# Reading a binding surface: a minibinder against a Haloarcula TFIIB-like protein

The surface covered by this 77-residue minibinder combined a nonpolar patch, made of a proline, a phenylalanine and a methionine, with charged and polar side chains from nearby helices and loops. It belonged to a transcription factor TFIIB cyclin-like domain-containing protein from Haloarcula. All structures here were predicted, and all binding outcomes were computed from them rather than measured.

Target sequence: MELELPIPVSLPVDWVARICSDLPFDIAPDIRQRALELAEQATESAEINGRPDGIAAGALYLAGRESDTRLTQAMISETVDLHTKTIRLWFQHIEKHMAE

Starting binder sequence: MSVEEAIKILLNPPPDDQVMARVAIRVARLYQEGKIKTLEELREAIRRAVKEIAEEQGLPDPEKIFEDIMKYLGLSN

Backbone model:
Amino acid sequence: MELELPIPVSLPVDWVARICSDLPFDIAPDIRQRALELAEQATESAEINGRPDGIAAGALYLAGRESDTRLTQAMISETVDLHTKTIRLWFQHIEKHMAE
Amino acid sequence: MSVEEAIKILLNPPPDDQVMARVAIRVARLYQEGKIKTLEELREAIRRAVKEIAEEQGLPDPEKIFEDIMKYLGLSN
């Protein structure tokens, strides 16, 4: 039996797994693995500090964008109840620090 | 056309159509829960999702949005 309540202490990688599970279609394993890598790197970065669900949503969007998936910001927004502006800010923030 | 085939098309919306993307997620979830078994049930699920999203976002003319989705799916009658 799975609880419906959010987990109050979660890492961004846990949220990546949760978002992938909550989507009503399958995410390719390499895209999921890439999103986990980005979320883990963001967690280790001193420059990326914020809500784990926002970090995970940004990481997932970036991973999907790299590999021609149809996982849009609107779909992620609908899944995790975050605004598309928030998802955009997080993926841009992650992308900037990965380039550095 | 089957319900499953229609949902696969819905999960591939035009890239800038945020409303259809959100409808797709809500409807696909209902399908996974076993709540949509016929094309009539699919039509009603889409209509409800459009109405909900239009109310949430202050969008005009939800019936037009619904009809556009029906045309995209090839389910206009």

In the starting model, binder L11 on helix 1 rested against target F25, while N12 and P13 in the following loop met target R70 and M75. Binder helix 2 ran from target A74 past E78 to P24. Each step mutated the best design so far, called the template, and was compared with it.

## Step 1: L to V at position 11, R to K at position 26

These mutations likely made the design a looser binder than the template. Binder L11 had packed against target F25, and R26 on helix 2 had formed a salt bridge with target E78. The variant could not be placed reliably on the target. Both replacements kept the chemical class but shortened the reach, so either might have been responsible. The starting design remained the template.

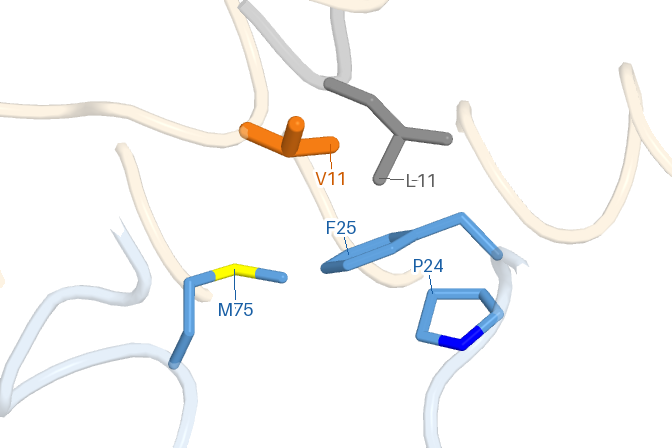
L to V at binder position 11 near target P24, F25 and M75, with the old side chain gray, the new one orange and target residues blue. These views use one predicted model apiece and draw its polar contacts as dashes; a bond that most other predictions lack is treated as absent in the text.

## Step 2: Q to D at position 18, A to G at position 21

The predicted consequence was greatly strengthened binding. On binder helix 2, D18 lay against target A74 as Q18 had, and G21, like A21, only grazed target T72, A74 and M75. Binder Q32 even lost its hydrogen bond to the backbone of target P24, so the contacts did not explain the gain. Smaller side chains may have let the helix settle more comfortably, but neither mutation was tested alone. Both were carried into the new template.

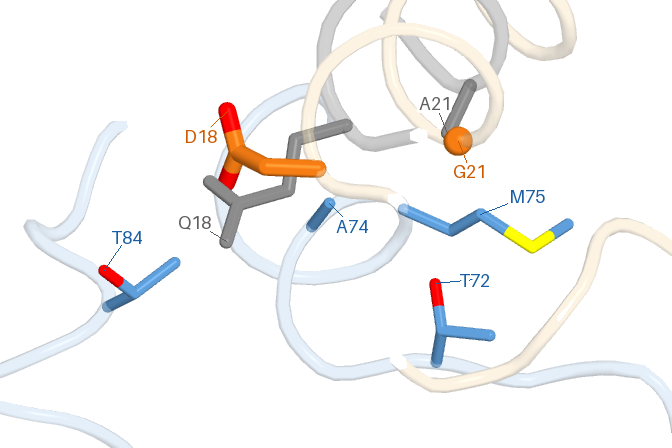
Q to D at position 18 and A to G at position 21, with target T72, A74, M75 and T84.

## Step 3: P to E at position 15

Modelled binding deteriorated sharply after this mutation. In the binder loop, P15 had only brushed target T72. E15 packed against T72 and target Y61 and hydrogen-bonded to the latter, but binder D18 lost its contact with target A74. Proline restricts the backbone, so removing it may have shifted the loop and the start of helix 2. A new hydrogen bond was no guarantee of a better interface, and the template stayed as it was.

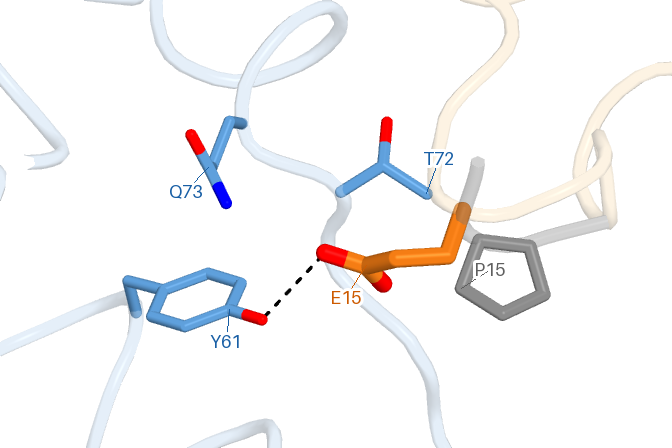
P to E at position 15, with target Y61, T72 and Q73.

## Step 4: P to S at position 15, R to L at position 26

The binder bearing these mutations was predicted to stick far worse than the template. No dependable arrangement of the complex emerged. Leucine could not reproduce the salt bridge from binder R26 to target E78, and serine removed the loop proline beside target T72. Lost charge pairing and a more flexible loop were both plausible causes, and the pair was discarded.

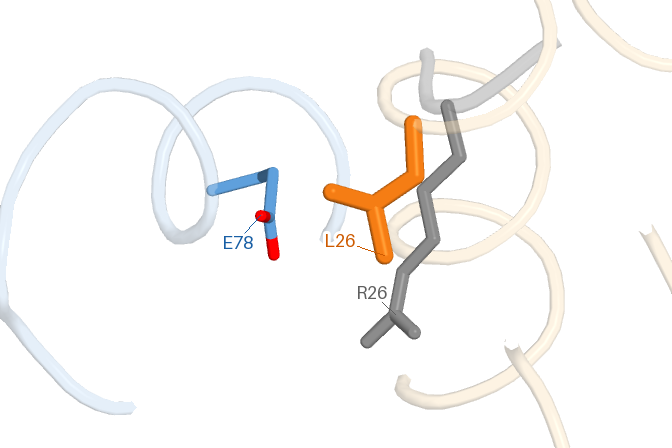
R to L at position 26, with target E78.

## Step 5: R to K at position 22, I to D at position 25

With these mutations, the binder appeared in the prediction to bind much less tightly. On binder helix 2, R22 had hydrogen-bonded to target S77 and formed a salt bridge with E78, while I25 had nestled among target P24, M75 and E78. The variant's position was uncertain. Aspartate would have put a negative charge beside both nonpolar groups and an acid, and lysine offered fewer hydrogen-bonding options than arginine. Neither mutation was kept.

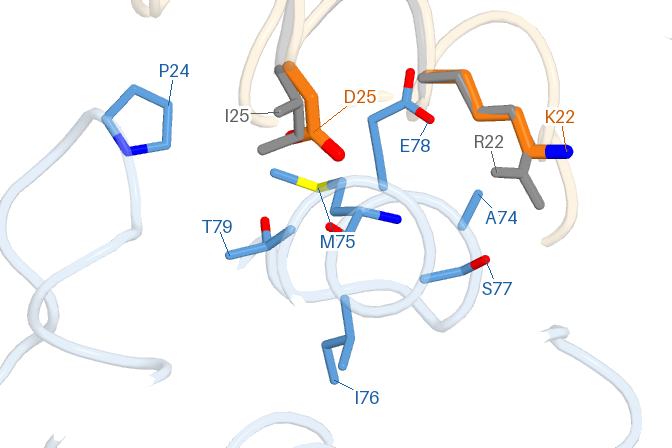
I to D at position 25 and R to K at position 22, laid onto the earlier design's pose, with target P24, A74, M75, I76, S77, E78 and T79.

## Step 6: L to G at position 11

This mutation likely made the binder looser than the template. Binder L11 had packed against target F25 and hydrogen-bonded through its backbone to target R70, whereas G11 only skimmed F25, R70 and M75. Other binder residues gained contacts, P15 with R70 and both A24 and I25 with F25, but these evidently did not compensate. The result suggested that F25 needed a nonpolar side chain at this position, so L11 stayed.

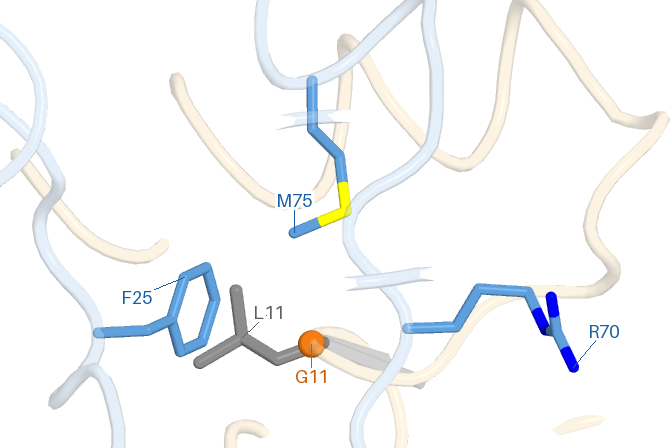
L to G at position 11, with target F25, R70 and M75.

## Step 7: G to I at position 21, R to Y at position 22

The computed consequence was severely weakened binding. The prediction gave no trustworthy placement for the variant. Binder G21 had sat close to target T72, A74 and M75, where a branched isoleucine might not have fitted. Tyrosine also removed the positive charge that binder R22 had offered target E78. Crowding and lost charge could not be told apart, and the template was retained.

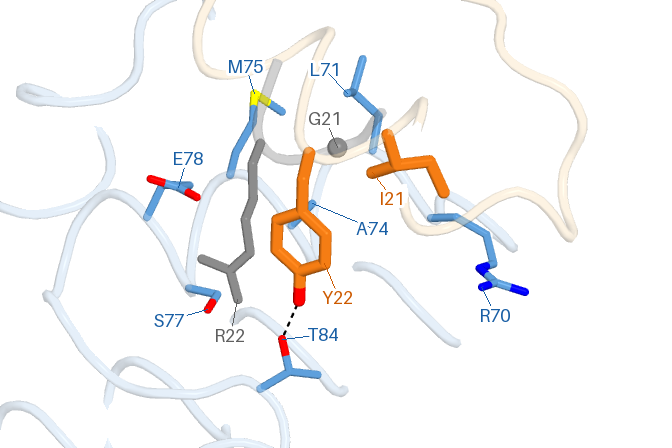
G to I at position 21 and R to Y at position 22, with target R70, L71, A74, M75, S77, E78 and T84.

## Step 8: R to K at position 22, I to A at position 25

Predicted binding deteriorated greatly after these mutations. Again the binder found no convincing seat. Alanine avoided the charge introduced in step 5, but was probably too small to fill the space binder I25 had occupied between target P24 and M75. Since both steps also put lysine in place of the R22 that engaged target S77 and E78, neither isolated position 25. The variant was dropped.

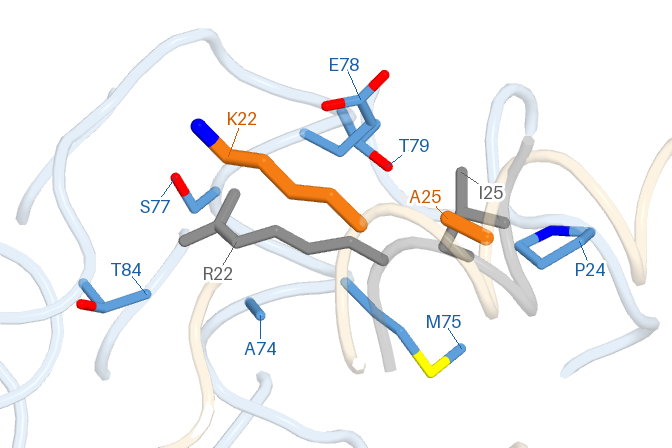
I to A at position 25 and R to K at position 22, with target P24, A74, M75, S77, E78, T79 and T84.

## Step 9: L to I at position 11

The binder bearing this mutation was expected to stick better than the template. Binder I11 still packed against target F25, although the backbone hydrogen bond to target R70 disappeared, as did the packing of binder N12 against R70. The contacts alone did not account for the improvement. Isoleucine has leucine's size but branches closer to the backbone, which may have suited the aromatic ring. I11 joined the template.

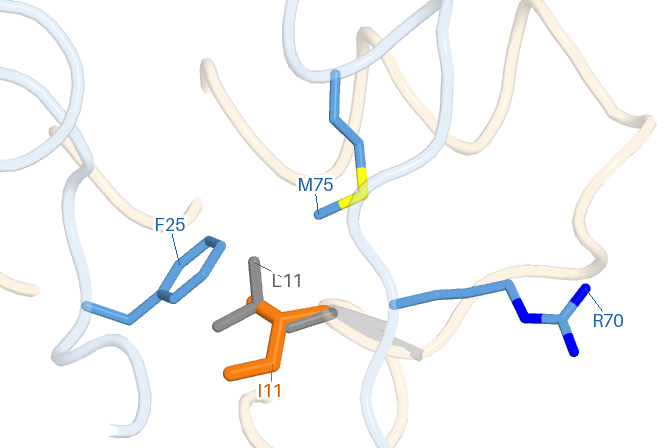
L to I at position 11, with target F25, R70 and M75.

## Step 10: N to Q at position 12, P to E at position 15

With these loop mutations, the modelled binder appeared to bind more tightly. Binder N12 had by now only grazed target T69, and Q12 was similarly marginal near target D68. Where P15 had brushed target R70 and T72, E15 packed against target Y61, hydrogen-bonded to it and formed a salt bridge with R70.

The same glutamate had fared badly in step 3, where it lacked that salt bridge and binder D18 lost target A74. I11, Q12 or both may have allowed a different loop arrangement, so the gain could not be credited to E15 alone. Both mutations were carried forward.

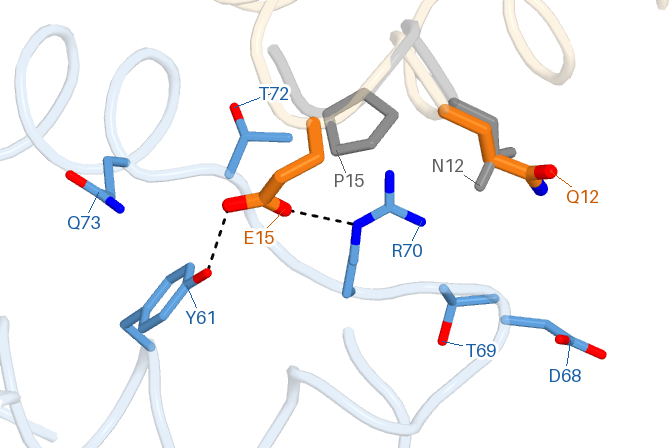
N to Q at position 12 and P to E at position 15, with target Y61, D68, T69, R70, T72 and Q73.

## Step 11: P to L at position 13, D to E at position 17

These mutations likely made the design a far looser binder than the template. The complex could not be modelled with confidence. In the binder loop, P13 had rested against target M75, while D17 had made no consistent contact. Leucine remained nonpolar but lacked proline's rigid ring, and an aspartate just before a helix can stabilize its first turn. Either change might have disturbed the loop, and neither was kept.

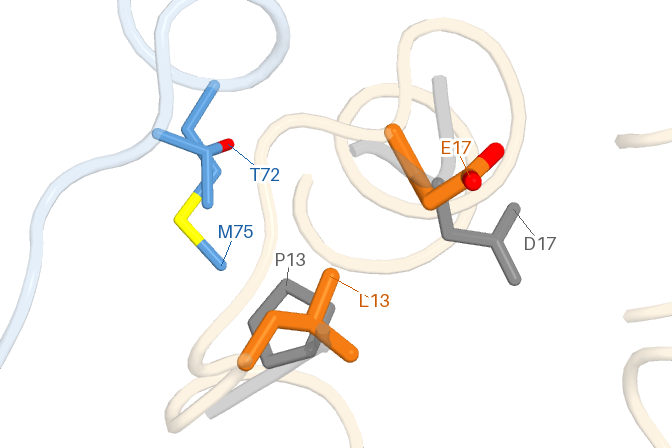
P to L at position 13 and D to E at position 17, with target T72 and M75.

## Step 12: E to H at position 15, R to K at position 26

The predicted consequence was much weaker binding. No reliable bound arrangement was found. Histidine lacked the negative charge with which binder E15, lying against target Y61, had paired with target R70. Lysine kept the charge of binder R26 but may have reached target E78 less well. K26 had also appeared in the weaker variant of step 1, though never alone. The template was unchanged.

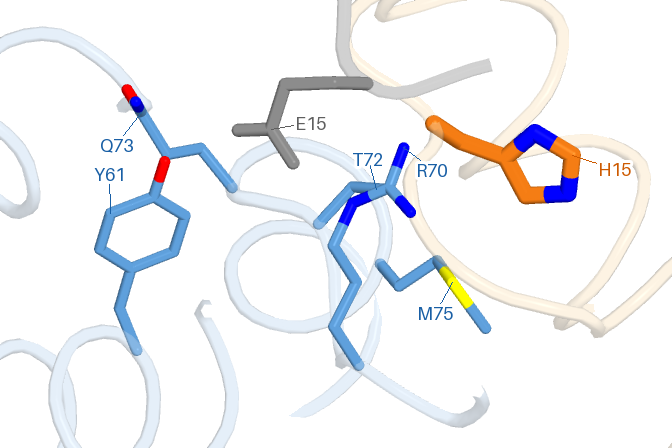
E to H at position 15, laid onto the earlier design's pose, with target Y61, R70, T72, Q73 and M75.

## Step 13: R to N at position 29

Computed binding deteriorated greatly after this mutation. N29 on binder helix 2 still packed against target P24, as R29 had, but binder D18, three turns away, lost target A74. The shorter side chain may have altered how the helix lay, or the positive charge may have mattered near target D22 and E78, although R29 had shown no salt bridge. Arginine was retained.

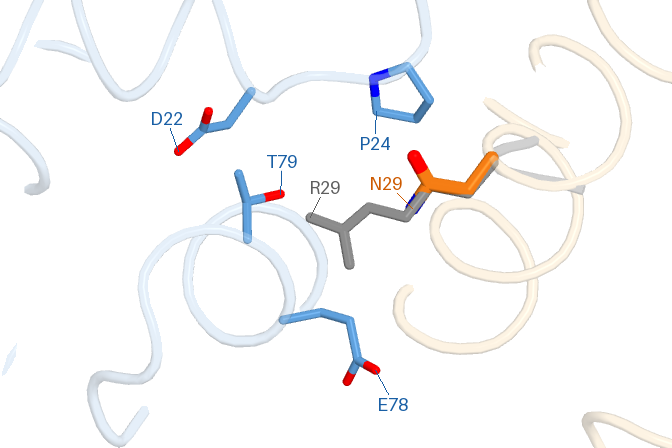
R to N at position 29, with target D22, P24, E78 and T79.

## Step 14: P to T at position 13, R to E at position 29

The binder bearing these mutations was predicted to stick much worse than the template. Its placement on the target was unresolved. Threonine replaced the binder proline that had lain against target M75, and glutamate reversed the charge of the residue over target P24. Repulsion from nearby target acids would have fitted step 13, but the loop change could also have contributed. The pair was set aside.

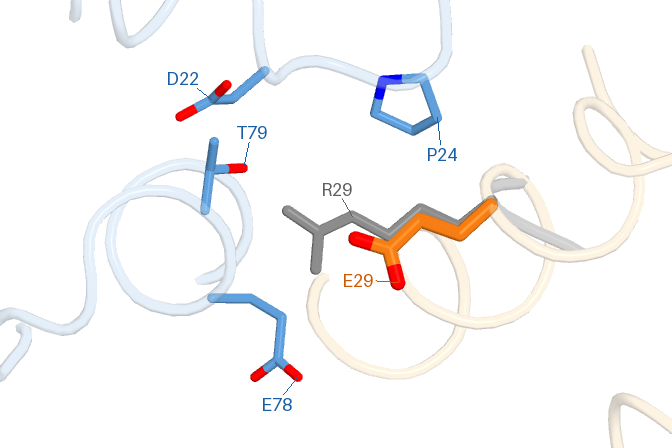
R to E at position 29, laid onto the earlier design's pose, with target D22, P24, E78 and T79.

## Step 15: E to A at position 15, Q to P at position 32

With these mutations, the binder appeared in the model to bind far less tightly. Binder A15 gave up the interactions with target Y61 and R70 and merely brushed T72. On helix 2, P32 lost the contact Q32 had made with target P24, and binder I25 no longer packed against target F25. Lost polar pairing and a helix distorted by proline were both plausible causes. The template stood.

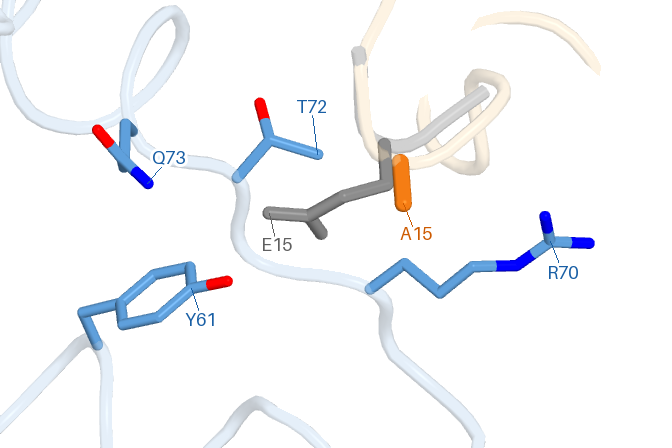
E to A at position 15, with target Y61, R70, T72 and Q73.

## Step 16: R to N at position 22, A to P at position 28

These mutations likely made the binder far looser than the template. Binder N22 hydrogen-bonded to target E78 and the backbone of A74, but lost arginine's salt bridge with E78 and its hydrogen bond to S77. Binder P28 packed against target P24 as A28 had, and binder A24 gained contact with target M75. Neutral hydrogen bonds may have been a poor substitute for a charge pair, and proline may have strained helix 2. Neither mutation was adopted.

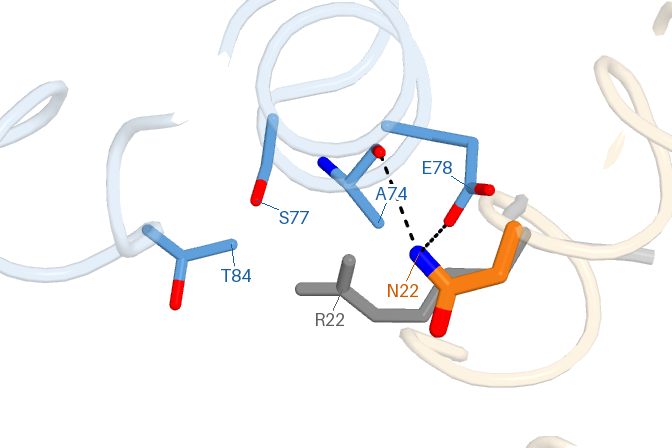
R to N at position 22, with target A74, S77, E78 and T84.

## What this target wanted from a binder

The best design was the template from step 10, which carried I11, Q12, E15, D18 and G21. It had a confidently modelled interface and was predicted to bind far better than the starting design.

Final binder sequence: MSVEEAIKILIQPPEDDDVMGRVAIRVARLYQEGKIKTLEELREAIRRAVKEIAEEQGLPDPEKIFEDIMKYLGLSN

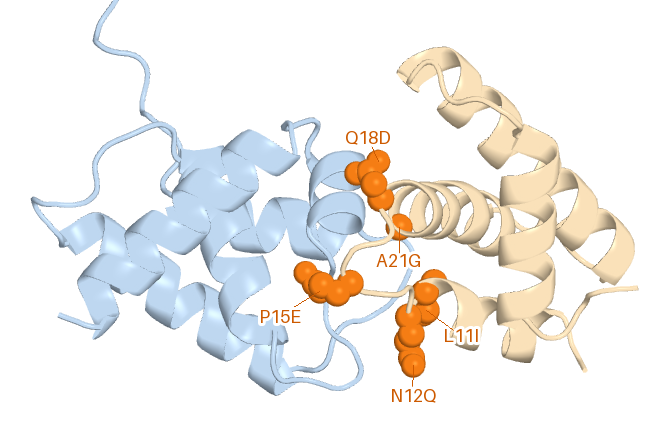
The whole final complex, with the target pale blue, the binder pale orange and side chains that differ from the start as orange spheres.

The predictions favored nonpolar cover for target P24, F25 and M75. Binder I25 touched all three, P13 met M75, and A28, R29 and Q32 lay against P24. At position 11, facing F25, isoleucine was preferred to leucine, and leucine to glycine. Near target A74, the compact pair D18 and G21 was favored.

Around this patch, the predictions favored complementary charges: binder R22 and R26 against target E78, with R22 also reaching S77, and binder E15 against target R70 and Y61. That glutamate was favorable only in the company of I11 and Q12. Arginine also clearly outperformed asparagine at position 29.

The predictions argued against replacing these arginines or P13, shrinking or charging position 25, adding bulk at position 21, and putting proline into helix 2. Most of those warnings came from paired mutations, so they were less certain than the single comparisons at positions 11 and 29.